Scientist: A phenylalanine stands out on a strand of our target, a HicB family protein from Mycobacteriaceae. What does the 65-residue minibinder put against it?

The target sequence is MVVGALADHRAMTDTEPQWTYRAQWSPEYREYFGLCLEFPTLCARAFTAHEAVERAQRLVEQEVADRLAADMDLPQPLTDRRYSGSFMVRTSPILHAKLMVEAAEQRVSLNQWVVQKLAARPMVSFDDY

The starting binder is DDIEEIIKILKELLKILKKLLKIYKKYAKEGNDPEIKKEIQKLEIAIRRVKSLINALIYINMQQQ

Backbone model:
């Protein structure tokens, strides 16, 4: 056996799902909310973002253990799915027309224009011109 | 609104569950009844889930503002 098989053994098993965690500051409560996107009913609170995520992590670990003991299913991690890159968007006729005009002004397809809008991050201005 | 009322009800439920857990823990100290230990574990899980649900509803309510 063994050298490549040993390393590949661990790489080839789905030993632990990788959940997606977030921390969100609340001005109203003056705390961070710790979240796990795959478990929307699990939410922790803490005064720091780090602790909020740690507490959310512990909640998820406990919930996973409880579900496995009860022979229940786990959600699929959002980042562990294959995405085609194709999906349907339904919008108002007014917005659809606006996007068509903008795409024409930019000399790109509607799809290219929409992708640019979705991928755009607020950018610090770079151009002098 | 309805989310805020649900949160209020869940907070009252949480208080009741915590009181019940305290009582059950007192009885567990007087003996090692495995049925009481099982009930304590159920209460601890319920408390954890209710606390987490309260936080999740608060978060959802914030997102709707």

Colleague: Its second helix lays Ile58, Tyr59 and Met62 against that residue, target Phe33. The same helix crosses the target's Thr41–Cys43 loop and reaches a target helix bearing Glu63 and Asp66. Every structure and outcome here is computed, with nothing measured.

Scientist: With the starting binder as the reference, how would you describe the impact of R48W, R49Y and Y59F?

Colleague: Negative, the predictions say. In the reference, binder Arg48 rests against target Leu59 and Gln62, hydrogen-bonds to that glutamine and forms a salt bridge with target Asp66. Binder Arg49 pairs with target Glu63. The mutant cannot be placed reliably. Trading both charges for aromatic rings is a plausible cause, though Y59F comes along too.

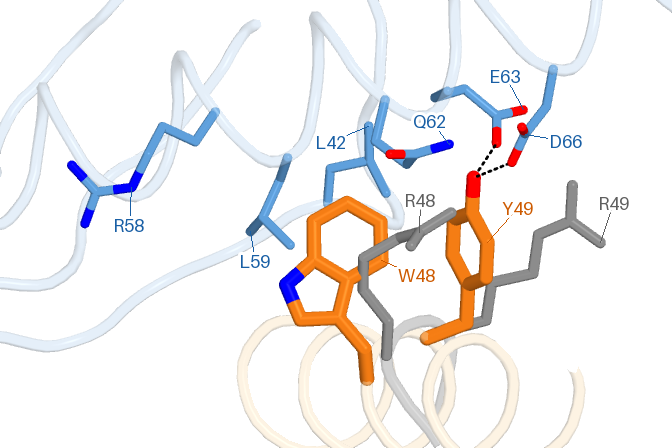
R48W and R49Y near target Leu59, Gln62, Glu63 and Asp66, with old side chains gray, new ones orange and target residues blue. In every panel, a dashed line is a polar contact in that particular model; the text counts only contacts that most of the models share.

Scientist: Does the binder attach better after R49L, N55F and Q65E?

Colleague: No, it is predicted to attach far less well. Binder Asn55 normally hydrogen-bonds to the backbone of target Cys43 and lies against that residue and Arg45. A phenylalanine side chain cannot make that bond, and leucine cannot keep the salt bridge to target Glu63. Binder Gln65 only grazes target Glu28. With no dependable pose for the mutant, the blame stays undivided.

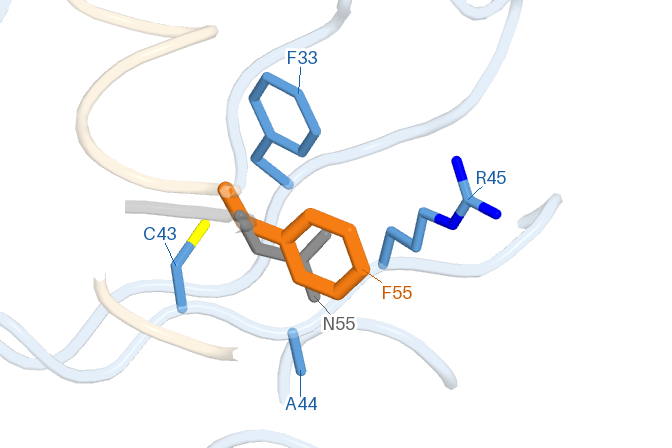
N55F beside target Phe33, Cys43, Ala44 and Arg45.

Scientist: Is binding better after A56L with Y59F, or not?

Colleague: It's predicted to be worse. Binder Ala56 sits against target Thr41, while binder Tyr59 covers target Gln24, Phe33 and Leu35. Leucine may be too bulky so near the loop, but the mutant's placement is uncertain, and this pair alone cannot separate the mutations.

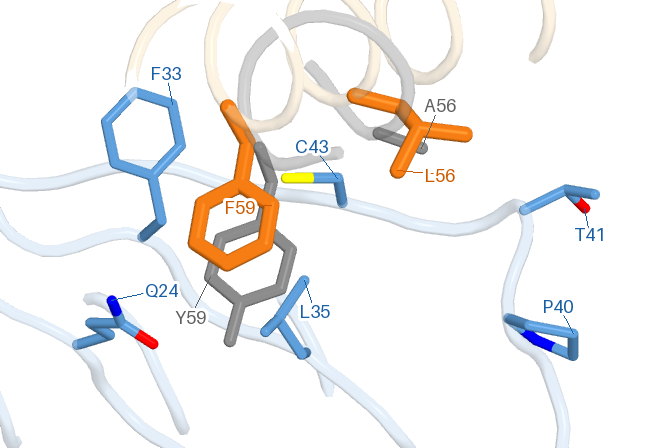
A56L and Y59F with target Gln24, Phe33, Leu35 and Thr41.

Scientist: Is it true that R49H with Y59K would leave binding unaffected?

Colleague: No, predicted binding drops sharply, and no convincing pose emerges. Histidine is shorter than arginine and mostly neutral, so it is a poorer partner for target Glu63. Lysine brings a charge where a ring lay on target Phe33 and Leu35. Either could hurt.

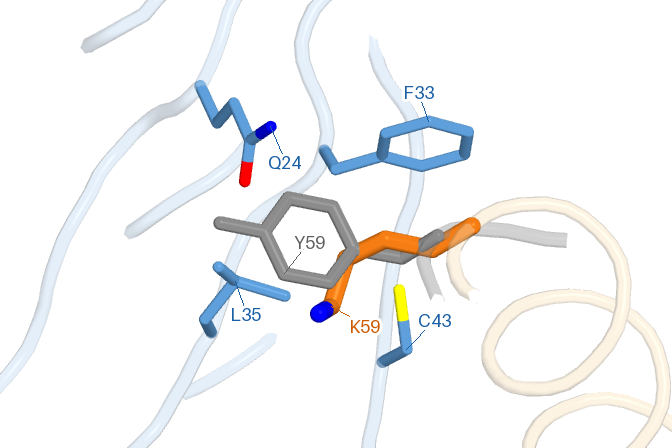
Y59K near target Gln24, Phe33, Leu35 and Cys43.

Scientist: Do R48E and Y59K improve complementarity at the interface?

Colleague: No, modelled binding worsens greatly. Glutamate would face target Asp66 with a like charge where arginine made a salt bridge, and the ring at binder position 59 is again missing. That is inference from the old contacts, since the new ones are unresolved.

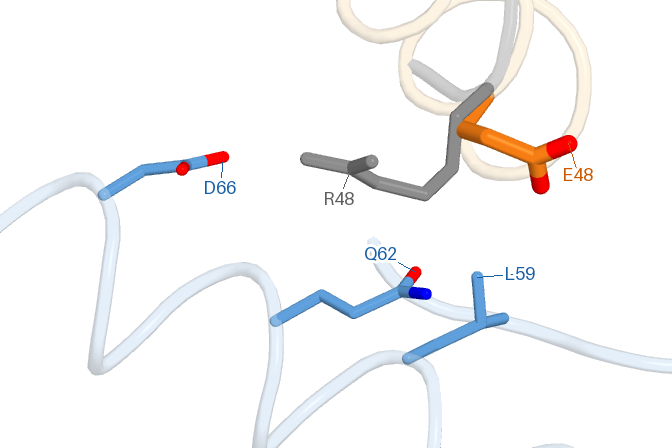
R48E, laid onto the reference pose, with target Leu59, Gln62 and Asp66.

Scientist: Tell me whether I58L affects how the binder binds.

Colleague: It doesn't appear to in the predictions, so the reference stays. Binder Ile58 touches target Tyr29 and Phe33, and leucine keeps only the Phe33 contact. These rings seem to accept either branching of a hydrophobic side chain.

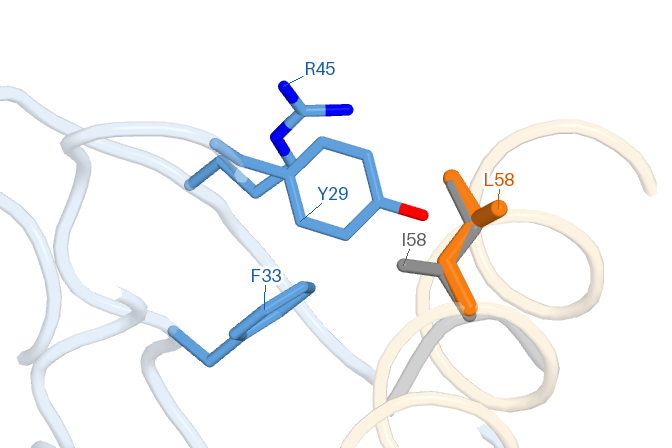
I58L beside target Tyr29, Phe33 and Arg45.

Scientist: What is the impact of S52T?

Colleague: Strongly negative, by prediction. Binder Ser52 hydrogen-bonds to the backbone of target Thr41 and Cys43 and nestles against target Leu42. Threonine keeps a hydroxyl, yet the mutant has no trustworthy pose. Its extra methyl group probably finds no room against the loop.

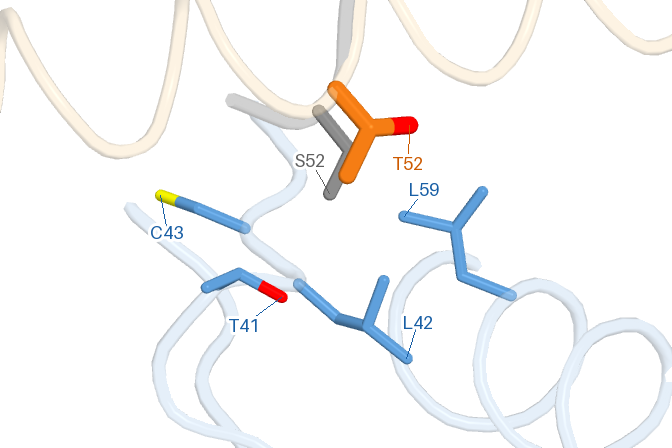
S52T among target Thr41, Leu42, Cys43 and Leu59.

Scientist: Can you say whether the binder attaches better after S52A?

Colleague: Yes, it is predicted to attach better, and this mutant becomes the reference. Alanine gives up the serine's hydrogen bonds, keeps the contact with target Leu42 and adds target Leu59. Taken with the threonine result, that suggests a tight, greasy spot where small size matters more than a hydroxyl. A buried polar group must shed water, and its hydrogen bonds don't always repay the cost.

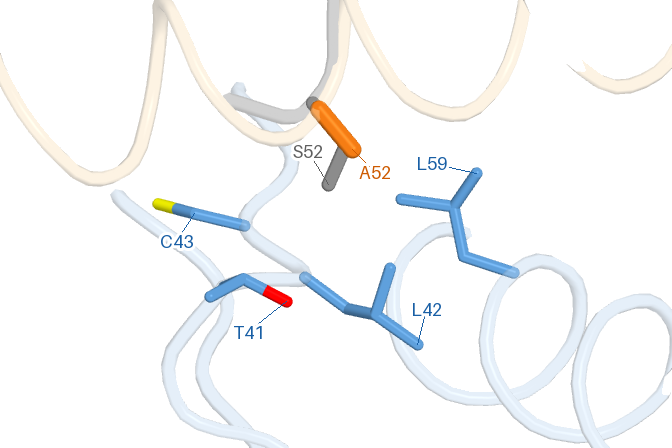
S52A among target Thr41, Leu42, Cys43 and Leu59.

Scientist: Is binding better after N55W and Y59W, or not?

Colleague: It's computed to be much worse, with no reliable placement. Tryptophans might overfill both the spot where binder Asn55 meets the backbone of target Cys43 and the patch around target Phe33 that the tyrosine covered. Their separate effects are unknown.

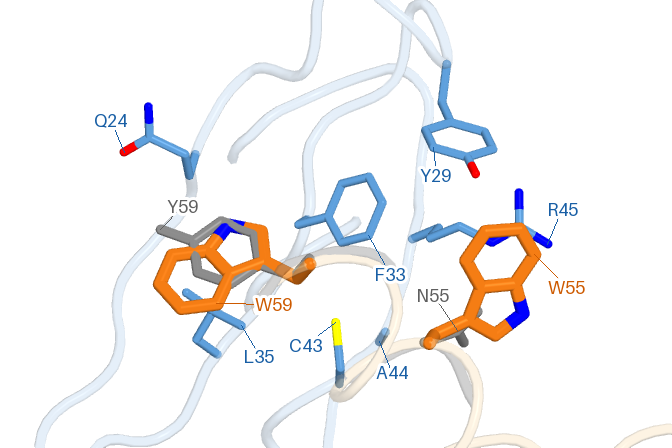
N55W and Y59W with target Gln24, Phe33, Leu35, Cys43 and Arg45.

Scientist: Would I58L with M62E leave binding unaffected?

Colleague: No, predicted binding rises, and both join S52A in the reference. Binder Met62 lay against target Ser26, Tyr29 and Phe33. Glutamate instead hydrogen-bonds to target Ser26 and the backbone of target Glu28, while binder Leu58 touches both rings. The new bonds may outweigh the nearby negative charge of Glu28. Since I58L alone changed little, M62E is the likelier contributor, but that was in an earlier reference, and the two may cooperate.

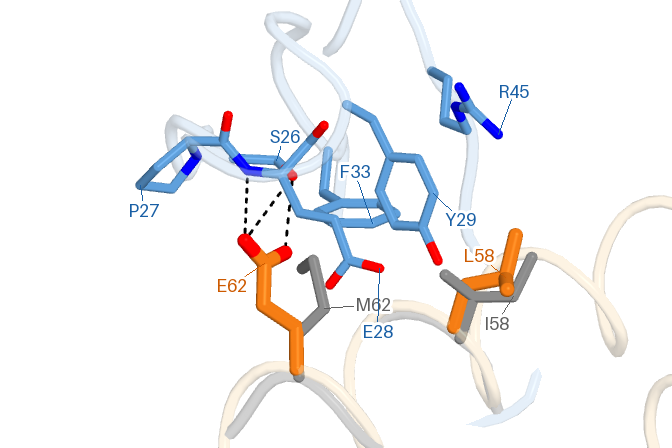
M62E and I58L near target Ser26, Glu28, Tyr29 and Phe33.

Scientist: Does R48Q improve complementarity with the target?

Colleague: No, predicted binding worsens severely, and the pose becomes uncertain. In this reference, binder Arg48 lies along target Leu59 and Gln62 and pairs with target Asp66. Glutamine is shorter and neutral. This lone mutation shows that the arginine matters to the prediction, presumably through its charge and reach.

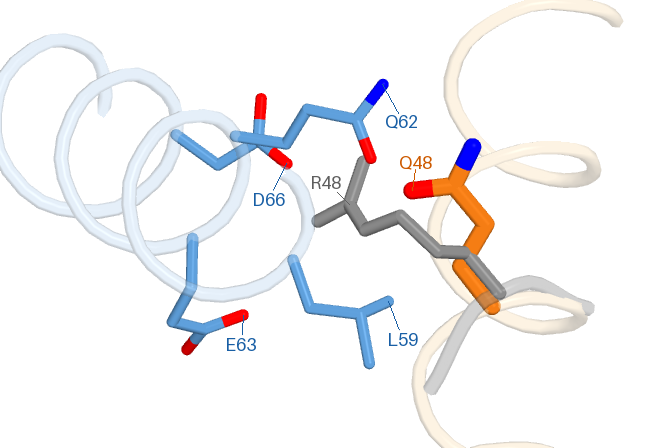
R48Q, laid onto the reference pose, with target Leu59, Gln62, Glu63 and Asp66.

Scientist: Tell me whether Y59F by itself affects binding.

Colleague: Not appreciably, as modelled, and the reference keeps tyrosine. Phenylalanine covers the same target residues, Gln24, Phe33 and Leu35, so the ring seems to do the work. That shifts suspicion for the earlier losses involving Y59F toward its companions: A56L in one mutant, the arginine replacements in the other.

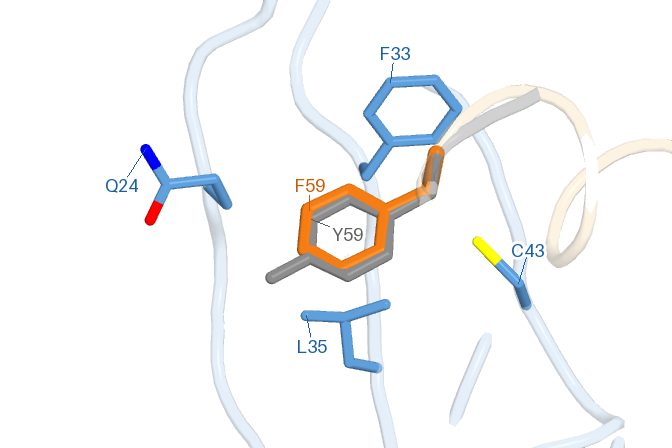
Y59F near target Gln24, Phe33, Leu35 and Cys43.

Scientist: How would you describe the impact of R48K, R49W and L58M?

Colleague: Very negative, in the predictions. Binder Lys48 still touches target Leu59 but loses Gln62 and the salt bridge to Asp66. Binder Trp49 finds no lasting contact in place of the pairing with target Glu63, and binder Ile45 loses its contact with target Asp66. Binder Met58 keeps both rings and adds target Arg45, and binder Tyr59 gains a hydrogen bond to target Gln24, apparently without compensating. Positive charge alone may not suffice at binder position 48, though the lysine isn't tested separately.

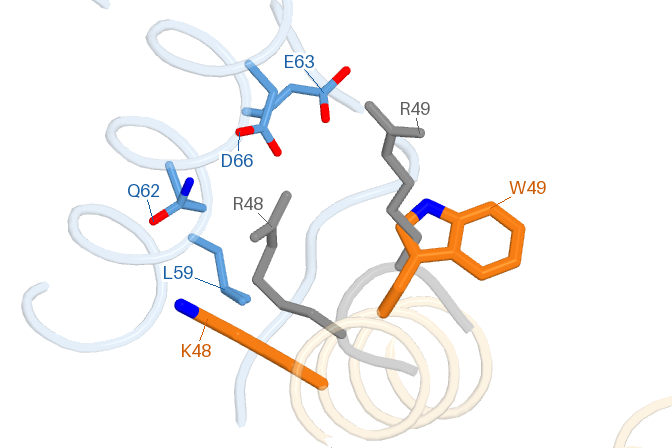
R48K and R49W with target Leu59, Gln62, Glu63 and Asp66.

Scientist: After D1S, K19E and I36A, does the binder attach better than before?

Colleague: Yes, it is expected to attach better, and all three enter the reference. They lie at the binder's amino terminus, in its first helix and in its second helix, respectively. None holds a steady contact with the target before or after, so contacts don't explain the gain.

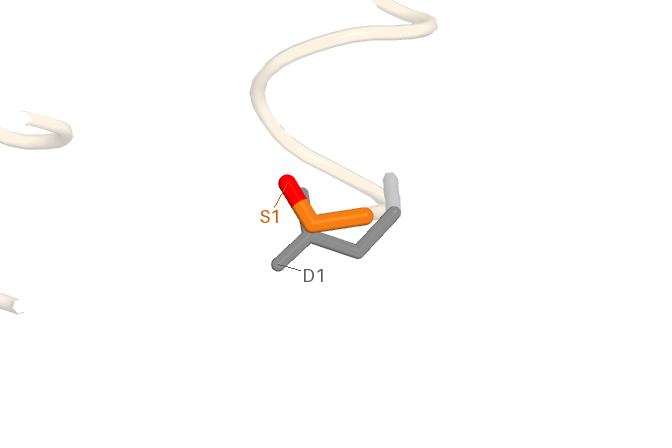
D1S, with no target residue close enough to be drawn.

Scientist: Is binding better after Y24W, or not?

Colleague: Not better; it is predicted to be about the same, so the tyrosine stays. Neither ring at this position in the binder's first helix engages the target consistently.

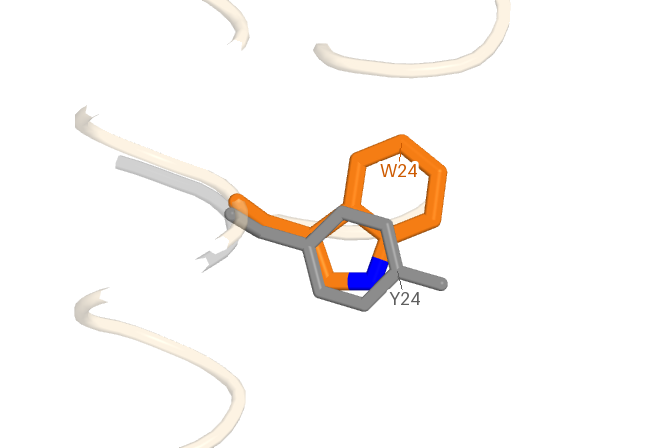
Y24W, with no target residue near enough to be shown.

Scientist: Is it true that R49V, A52Y and E62M would leave binding unaffected?

Colleague: No, computed binding falls steeply, leaving no credible pose. Valine cannot pair with target Glu63, and methionine cannot keep the glutamate's hydrogen bonds to target Ser26 and Glu28. Tyrosine probably crowds the space alanine fills beside target Leu42 and Leu59, which would fit the threonine result, but any of the three may contribute.

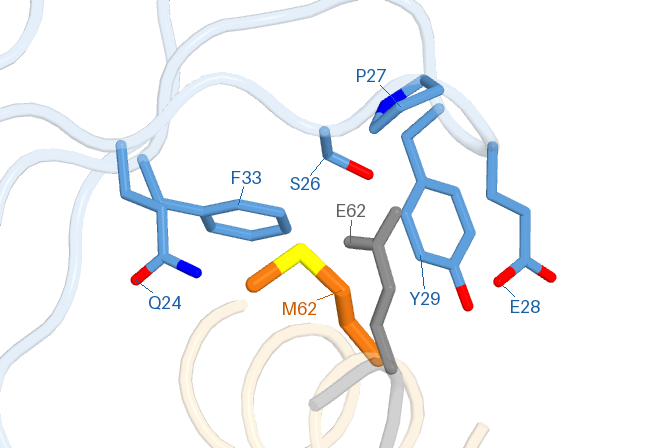
E62M near target Ser26, Glu28, Tyr29 and Phe33.

Scientist: Which design comes out best overall?

Colleague: The one carrying D1S, K19E, I36A, S52A, I58L and M62E. It is predicted to bind far better than the start, and its interface is modelled with confidence.

Its sequence is SDIEEIIKILKELLKILKELLKIYKKYAKEGNDPEAKKEIQKLEIAIRRVKALINALLYINEQQQ

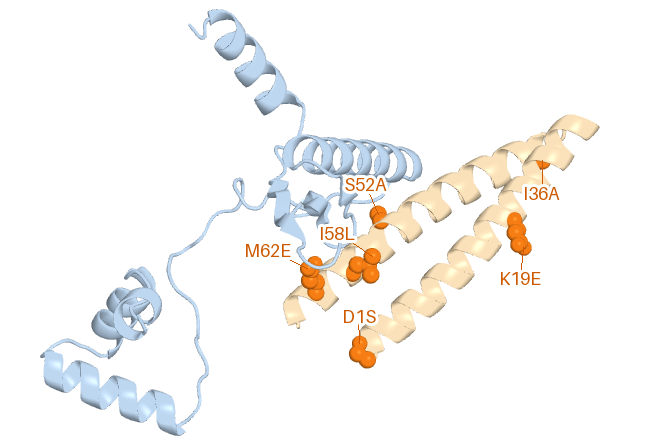
The whole final complex, with the target pale blue, the binder pale orange and side chains that differ from the start as orange spheres.

Scientist: So what does this target want from a binder?

Colleague: The predictions favor a helix that meets three neighboring surfaces. Against the target's acidic helix, they favor binder Arg48 reaching target Asp66. Binder Arg49 pairs with target Glu63, though its value is never isolated. Against the target loop, they favor alanine at binder position 52 and, less certainly, keeping binder Ala56 small and binder Asn55 bonded to the backbone of target Cys43. Around target Phe33, they favor leucine or isoleucine at binder position 58 and tyrosine or phenylalanine at 59. Alongside that leucine, they favor binder Glu62 hydrogen-bonding to target Ser26 and the Glu28 backbone.

They most clearly disfavor glutamine at binder position 48 and threonine at 52. Combined mutants also caution against other replacements of the arginines, bulky side chains at 52, 55 or 56, and lysine or tryptophan at 59.